Scientist: A loop glutamate stands out at this site on the multiubiquitin domain-containing protein from Pseudomonadota, among arginines and hydrophobic strand residues.

The target sequence is MQHATNTDRAEPGHEGSGHQPPKSATIIINGRPKEVAAKDLSFVEIVRLAFDDAVFNDVTIYTITFKRGHGDKSEGTLVEGESVKVKEGMIFNVARTDKS

The starting nanobody is QVQLQESGGGLVAAGGSLRLSCAASGNIIKILMMGWYRQAPGKERELVASIDSDGDTDYADSVKGRFTISRDNAKNTVYLAMASLKPEDTAVYYCAALVVLPDPSGGRPYLAQEYWGQGTQVTVSS

Here is the predicted structure of the unmutated complex.
């Protein structure tokens, strides 16, 4: 069965897997529920879940904050090069800004 | 459109017990998490206990072993059984829910939003 679906194909299943897939979790990105199969998500993976047309260059800046994370660090900021452990109901806010 | 109705607060002597209830109503597709937060005067709101759609629970260290969260999925209701209450547990207790609901237009994609109750006072007398 599929791992987490992204926004453009969230409904239909599309993942390659054997039939012992990891348990999926529903997280929230920019107010939208997303199904993810991974236990950890990187900064880049979260940005791509937020924006179908994400580009990574010197002009576009992304910021990520989260709530309902694991343990005592339930809130925080995720920076480029970092990853975060996901859980059911974890909330991400992802902003995109161009240098101008 | 989503409402959380709390009940069960009140005044109790130290060492006593209370049971809080919170029912979610509205056009709800799924509840991802329900839980209880509390806020004492002059303090920040803190998580007390939560339970997610998988049944996984999380508790503040200060209440472990004394409080138990449970849910009734048929009623979209969460309960907080509070035992061995201490004066330090005195606070306004707020129900919170993370809810998947239809887009305002009634279509897809769905929305996920956080809702809060109005709060119920728990007072533990010494």
């Amino acid at each position: 069965m599929q791992h987490a679906t992204n926004t453009d194909r969230a409904e239909p299943g599309h993942e390659g897997s054997g039939h012992q897939p990891p348990k999926s979790a529903t997280i929230i990105i920019n107010g939208r529920p997303k199904e993810v199969a991974a236990k950890d998500l990187s900064f880049v993976e979260i940005v791509r879940l937020a924006f179908d047309d994400a580009v990574f260059n010197d002009v576009t800046i992304y910021t990520i904050t989260f709530k309902r994370g694991h343990g005592d660090k339930s809130e925080g900021t995720l920076v480029e090069g970092e990853s975060v452990k996901v859980k059911e109901g974890m909330i991400f806010n992802v902003a995109r800004t161009d240098k101008s | 459109q989503v409402q959380l109705q709390e009940s069960g607060g009140g005044l109790v002597a130290a060492g006593g017990s209370l049971r809080l209830s919170c029912a979610a109503s509205g056009n709800i597709i799924k509840i991802l998490m329900m839980g209880w937060y509390r806020q004492a005067p002059g303090k920040e709101r803190e998580l007390v206990a939560s339970i997610d759609s998988d049944g996984d629970t999380d508790y503040a260290d200060s209440v472990k072993g004394r409080f138990t969260i449970s849910r009734d999925n048929a009623k979209n209701t969460v309960y907080l059984a509070m035992a061995s209450l201490k004066p330090e547990d005195t606070a306004v207790y707020y129900c919170a829910a993370l809810v998947v609901l239809p887009d305002p237009s009634g279509g897809r994609p769905y929305l996920a939003q956080e809702y809060w109750g109005q709060g119920t006072q728990v007072t533990v007398s010494s």

How do they meet?

Colleague: All structures and binding effects here are computed, not measured. Nanobody numbering is simply sequential. That glutamate, the target's Glu88, meets the binder's Lys30, Asp52 and Ser53. The binder's Leu32 and Leu98 cover the target's Ile28 and Gly89, while CDR3 runs along target residues Gly31 to Pro33. Each trial is compared with the parent, the best design so far.

Scientist: What does p.Ala112Ile do in CDR3?

Colleague: Predicted binding is greatly reduced, and no reliable pose emerges. Ala112 rests on the target's Ile28 and makes a main-chain hydrogen bond with Gly31. Such a close approach probably leaves no room for a branched side chain.

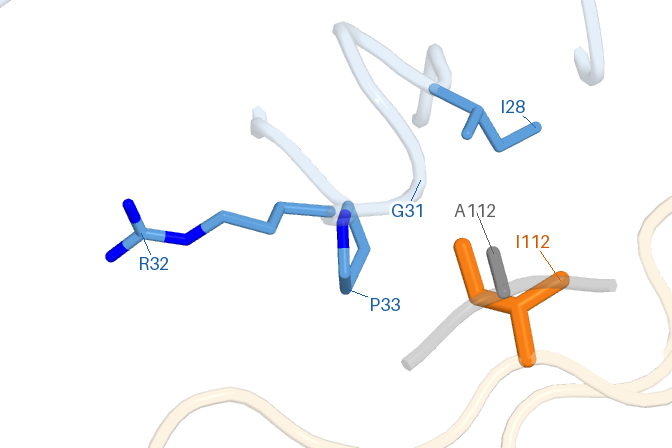
The p.Ala112Ile mutation near Ile28 and Gly31, with the old side chain gray, the new one orange and target residues blue. Here and below, any dashes link polar atoms that lie close in one sampled model; the description keeps to bonds found in a majority of the models.

Scientist: And p.Asp54Tyr in CDR2?

Colleague: It scores above the parent and replaces it. Asp54 pairs with the target's Lys23 but puts negative charge near Glu88. Tyrosine packs against both and hydrogen-bonds to Ser24, while the binder's Asp56 takes over the salt bridge. Trading repulsion for aromatic packing likely explains the gain.

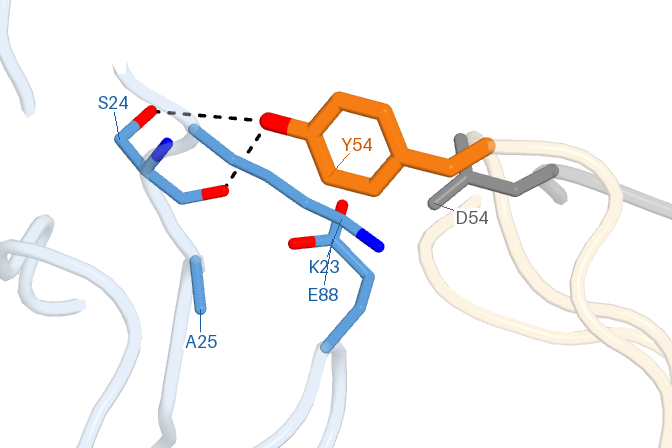
The p.Asp54Tyr mutation with the target's Lys23, Ser24 and Glu88.

Scientist: What about p.Leu32Asp in CDR1?

Colleague: Predicted binding drops sharply, leaving no trustworthy pose. Leucine lies against the target's Thr26, Ile28, Glu88 and Gly89. Aspartate would presumably give up that hydrophobic packing and bury a charge beside another acid.

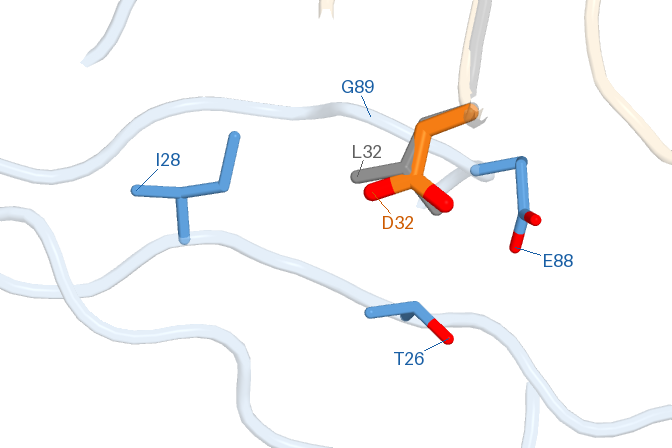
The p.Leu32Asp variant laid onto the parent's pose, with the target's Thr26, Ile28, Glu88 and Gly89.

Scientist: Next door, p.Met33Pro?

Colleague: It scores far below the parent, with no dependable placement. Met33 leans on the target's Arg68. Proline also restricts the backbone and lacks an amide hydrogen, so it may distort the end of CDR1.

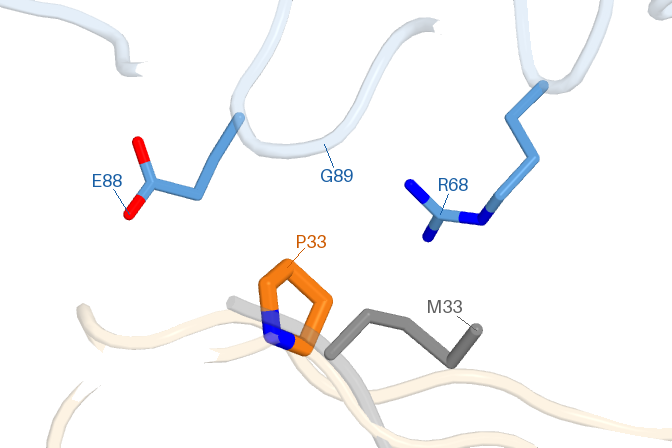
The p.Met33Pro variant laid onto the parent's pose, near the target's Arg68, Glu88 and Gly89.

Scientist: How does p.Val100Trp/p.Tyr110Ser fare in CDR3?

Colleague: Predicted binding is heavily reduced, and the pose is uncertain. Both original residues pack on the target's Pro33. Tryptophan may crowd it, or serine may leave it uncovered; the pair cannot tell us which.

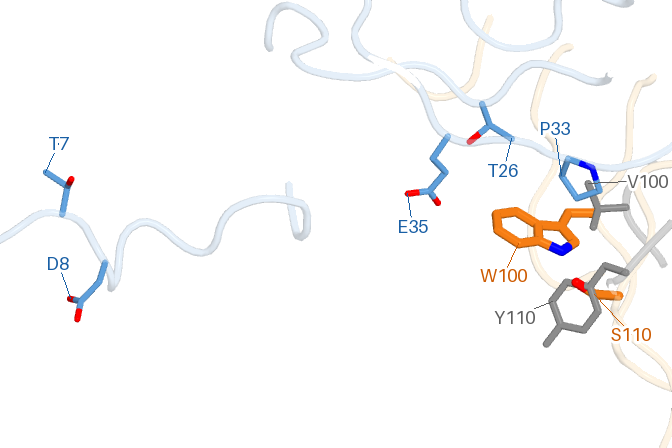
The p.Val100Trp/p.Tyr110Ser mutations near the target's Thr26 and Pro33.

Scientist: What comes of p.Met33Glu/p.Tyr110Glu?

Colleague: It scores below the parent. Glu33 forms salt bridges with the target's Arg68 and Lys87, and Glu110 still touches Pro33. Losing the ring or shedding water from the new charges may outweigh those bridges, but neither mutation is isolated.

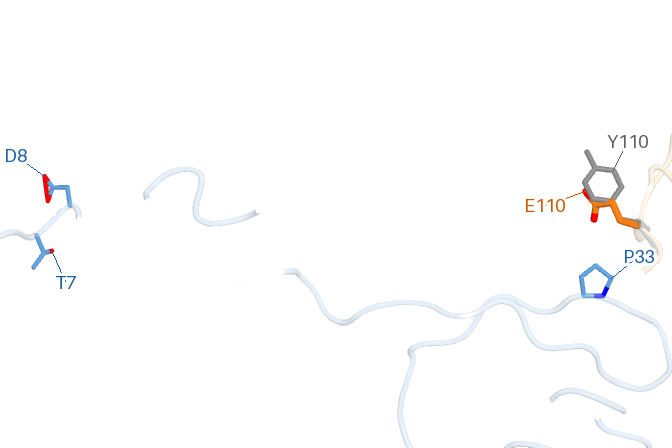
The p.Tyr110Glu mutation with the target's Thr7, Asp8 and Pro33.

Scientist: And p.Asp52Gly in CDR2?

Colleague: The predicted loss of binding is large, with no credible pose. Asp52 only packs against the target's Glu88, which hardly explains so much. Glycine might loosen the loop that holds its neighbours in place.

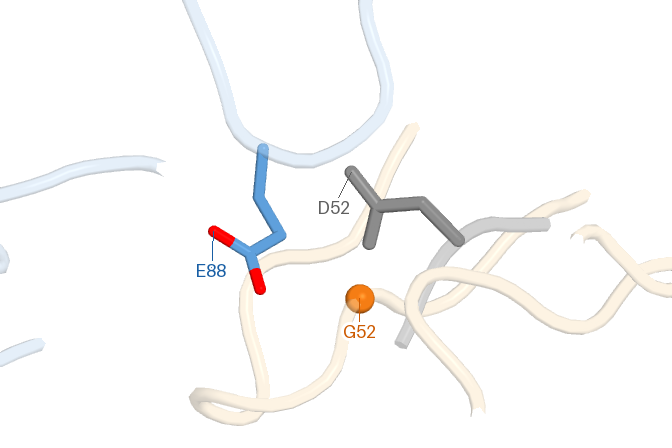
The p.Asp52Gly mutation beside the target's Glu88.

Scientist: What happens with p.Tyr110Trp/p.Leu111Ile?

Colleague: Predicted binding is improved, making this the parent. Trp110 keeps the packing on the target's Pro33 and shows a backbone hydrogen bond to Arg32, as tyrosine does in the starting design. Ile111 lies on Arg32 just as leucine does. A broader ring may cover the proline better, though either mutation could be responsible.

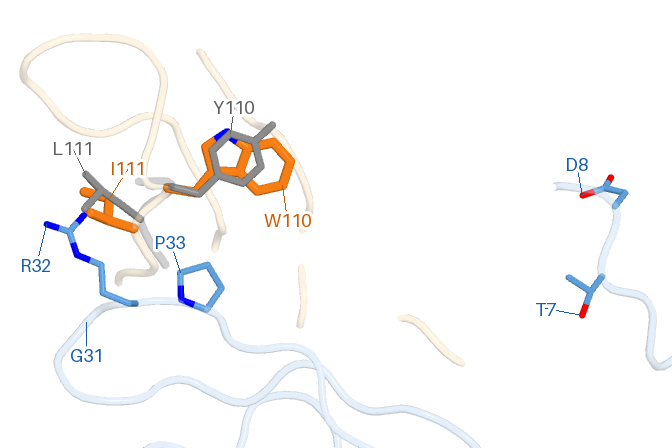
The p.Tyr110Trp/p.Leu111Ile mutations with the target's Gly31, Arg32 and Pro33.

Scientist: Then p.Met33Val/p.Pro109Gln?

Colleague: This scores above the parent, and both mutations carry forward. Valine gives up methionine's packing on the target's Arg68 and only grazes the surface. Pro109 packs on Arg32 and bonds to it through the backbone, whereas Gln109 makes a hydrogen bond without the packing. A polar partner may suit that arginine, but the credit cannot be divided.

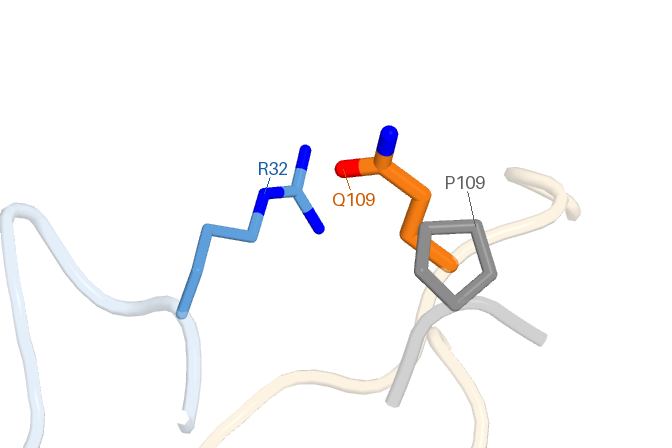
The p.Pro109Gln mutation beside the target's Arg32.

Scientist: Does p.Leu101Ile matter?

Colleague: Predicted binding is essentially unchanged, so the parent stays. Neither side chain at this CDR3 position makes lasting contact with the target.

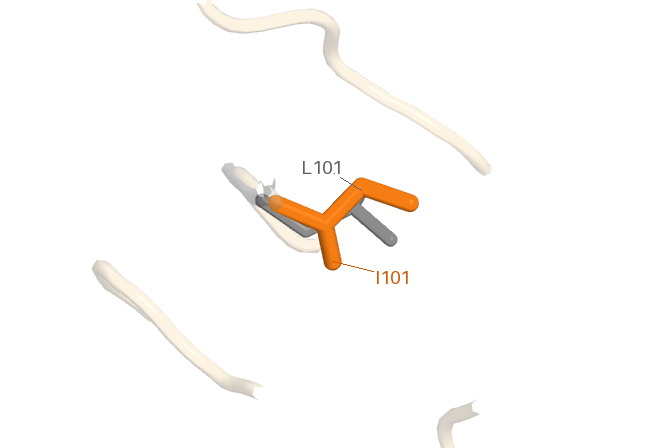
The p.Leu101Ile mutation, with no target residue near enough to draw.

Scientist: What about p.Leu98Gln/p.Asp103Ile in CDR3?

Colleague: Predicted binding is reduced. Gln98 keeps leucine's contacts with the target's Ile28 and Ile91 but loses Gly89, and Ile103 forfeits the salt bridge to Arg32. The pose shifts, with the binder's Gln98, Tyr37 and Glu114 hydrogen-bonding to the target's His70. Those bonds apparently cannot repay the lost charge pair, the more polar packing, or both.

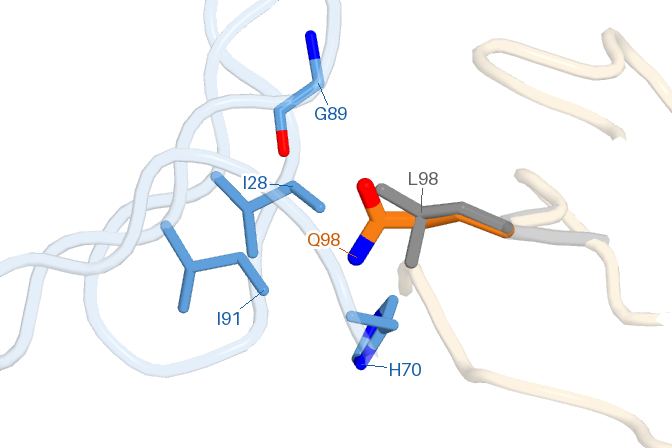
The p.Leu98Gln mutation, with the old binder laid onto the new pose, near the target's Ile28, His70, Gly89 and Ile91.

Scientist: And p.Leu32Arg?

Colleague: It scores below the parent. Arginine gives up leucine's packing, instead forming salt bridges with the target's Glu11 and Glu88 and hydrogen bonds to Pro12 and Thr26. The binder shifts, its Lys30 and Ser53 lose their bonds to Glu88, and its Tyr54 loses Ser24. With either charge faring poorly, this spot seems to need a hydrophobic residue.

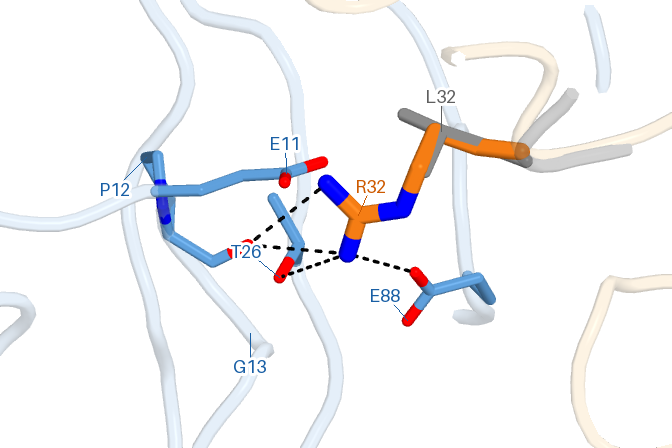
The p.Leu32Arg mutation, with the old binder laid onto the new pose, near the target's Glu11, Pro12, Thr26 and Glu88.

Scientist: How does p.Ser53Arg do in CDR2?

Colleague: Predicted binding is about level, and the parent is kept. Serine's hydrogen bond to the target's Glu88 becomes a salt bridge, and arginine also bonds to Thr26. However, the binder's Lys30 switches from Glu88 to Glu35, so the glutamate seems merely to trade partners.

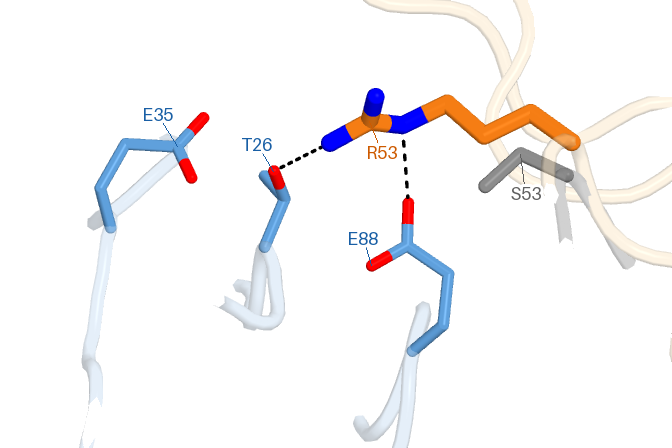
The p.Ser53Arg mutation with the target's Thr26, Glu35 and Glu88.

Scientist: And p.Ser53Lys/p.Gln109Trp?

Colleague: Here predicted binding is reduced. Lys53 likewise pairs with the target's Glu88 at the expense of the binder's Lys30. Trp109 drops the hydrogen bond to Arg32 and rests on His3 near the target's N terminus. Since arginine at 53 is neutral, position 109 is the likelier cause, though lysine may behave differently.

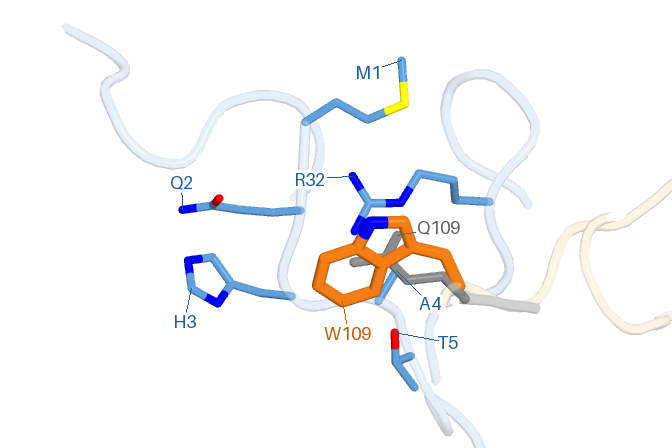
The p.Gln109Trp mutation, with the old binder laid onto the new pose, near the target's His3 and Arg32.

Scientist: What does p.Tyr54Phe do?

Colleague: It scores about the same, leaving the parent in place. Tyrosine now packs on the target's Pro22 and Glu88 and bonds to the Ser24 backbone. Phenylalanine loses that bond and packs on Ala25 and Glu88, suggesting the ring matters more than the hydroxyl.

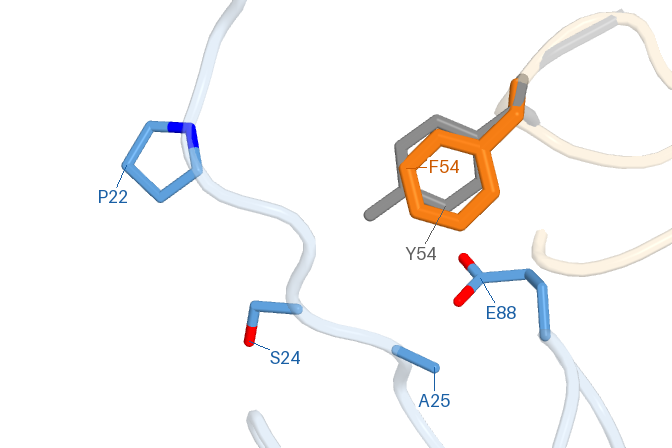
The p.Tyr54Phe mutation with the target's Pro22, Ser24, Ala25 and Glu88.

Scientist: And p.Tyr54Phe/p.Leu98Phe?

Colleague: This pair scores below the parent. Phe54 behaves as it does alone, which points to Phe98. That ring keeps leucine's contacts and adds the target's Arg68, but the binder's Leu32 loses Ile28 and its Ala112 loses the bond to Gly31. The extra bulk probably wedges the surfaces apart.

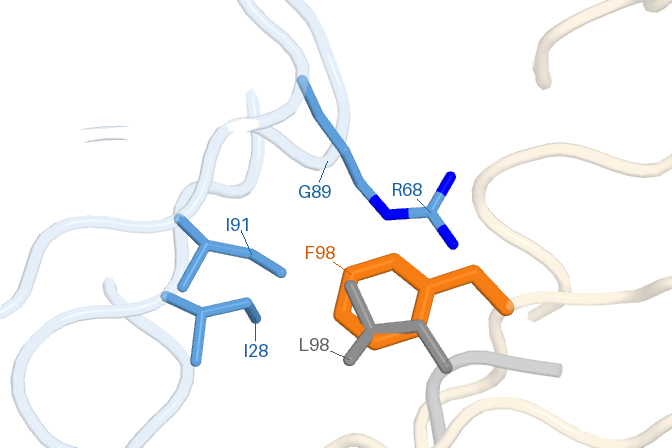
The p.Leu98Phe mutation with the target's Ile28, Arg68, Gly89 and Ile91.

Scientist: What of p.Ser53Glu?

Colleague: Predicted binding falls steeply. A hydrogen-bond donor to the target's Glu88 becomes a like charge. The binder's Lys30 loses its salt bridge, Tyr54 its bond to Ser24, and Leu98 its packing on Ile28, so repulsion seems to unsettle much of the interface.

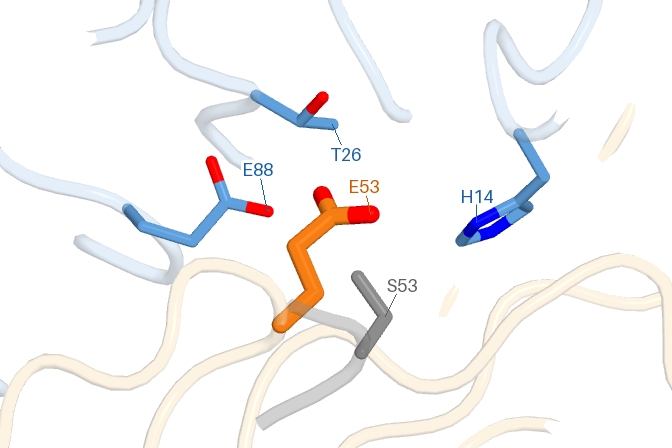
The p.Ser53Glu mutation with the target's His14, Thr26 and Glu88.

Scientist: And p.Asp52His/p.Leu98Ile?

Colleague: It scores far below the parent. His52 bonds to the backbone of the target's Glu88, where aspartate simply packs. Ile98 keeps Ile91 but exchanges Ile28 and Gly89 for His70. The pose shifts, bringing the binder's Tyr37 onto His70 and Gly71 and breaking Tyr54's bond to Ser24. Isoleucine's branching may fit poorly, but histidine could contribute too.

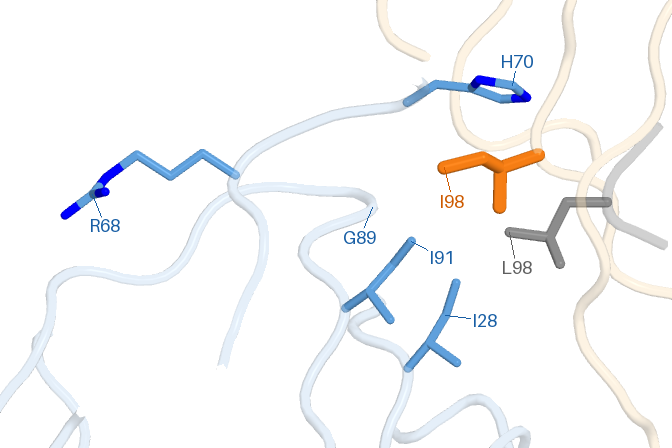
The p.Leu98Ile mutation near the target's Ile28, His70, Gly89 and Ile91.

Scientist: Which design is best overall?

Colleague: The one carrying p.Met33Val/p.Asp54Tyr/p.Pro109Gln/p.Tyr110Trp/p.Leu111Ile. Its predicted binding is far above the start's, with moderate confidence in the modelled interface.

Its sequence is QVQLQESGGGLVAAGGSLRLSCAASGNIIKILVMGWYRQAPGKERELVASIDSYGDTDYADSVKGRFTISRDNAKNTVYLAMASLKPEDTAVYYCAALVVLPDPSGGRQWIAQEYWGQGTQVTVSS

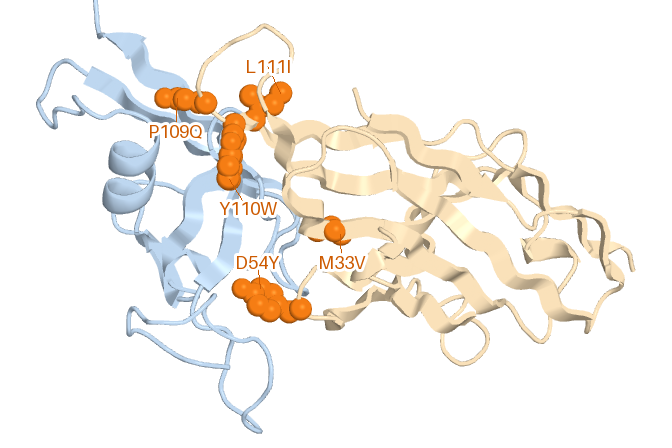
The whole final complex, with the target pale blue, the binder pale orange and the side chains that differ from the start as orange spheres.

Scientist: So what does this target want from a binder?

Colleague: The predictions favor leucines at binder positions 32 and 98 over the target's Ile28 and Gly89, with a small Ala112 allowing the main-chain bond to Gly31. Around the target's Glu88, they favor Lys30, Asp52 left in place, serine or arginine at 53, and an aromatic ring at 54. The best design meets the target's Arg32 with Asp103, Gln109 and Ile111, covers Pro33 with Val100 and Trp110, and pairs Glu114 with Arg68, though these roles are not tested singly.

On the binder, the predictions argue against acids at 53 or 54, charge at 32, proline at 33, glycine at 52, and extra bulk at 98 or 112. New salt bridges appear to offer little when they displace existing bonds or hydrophobic packing.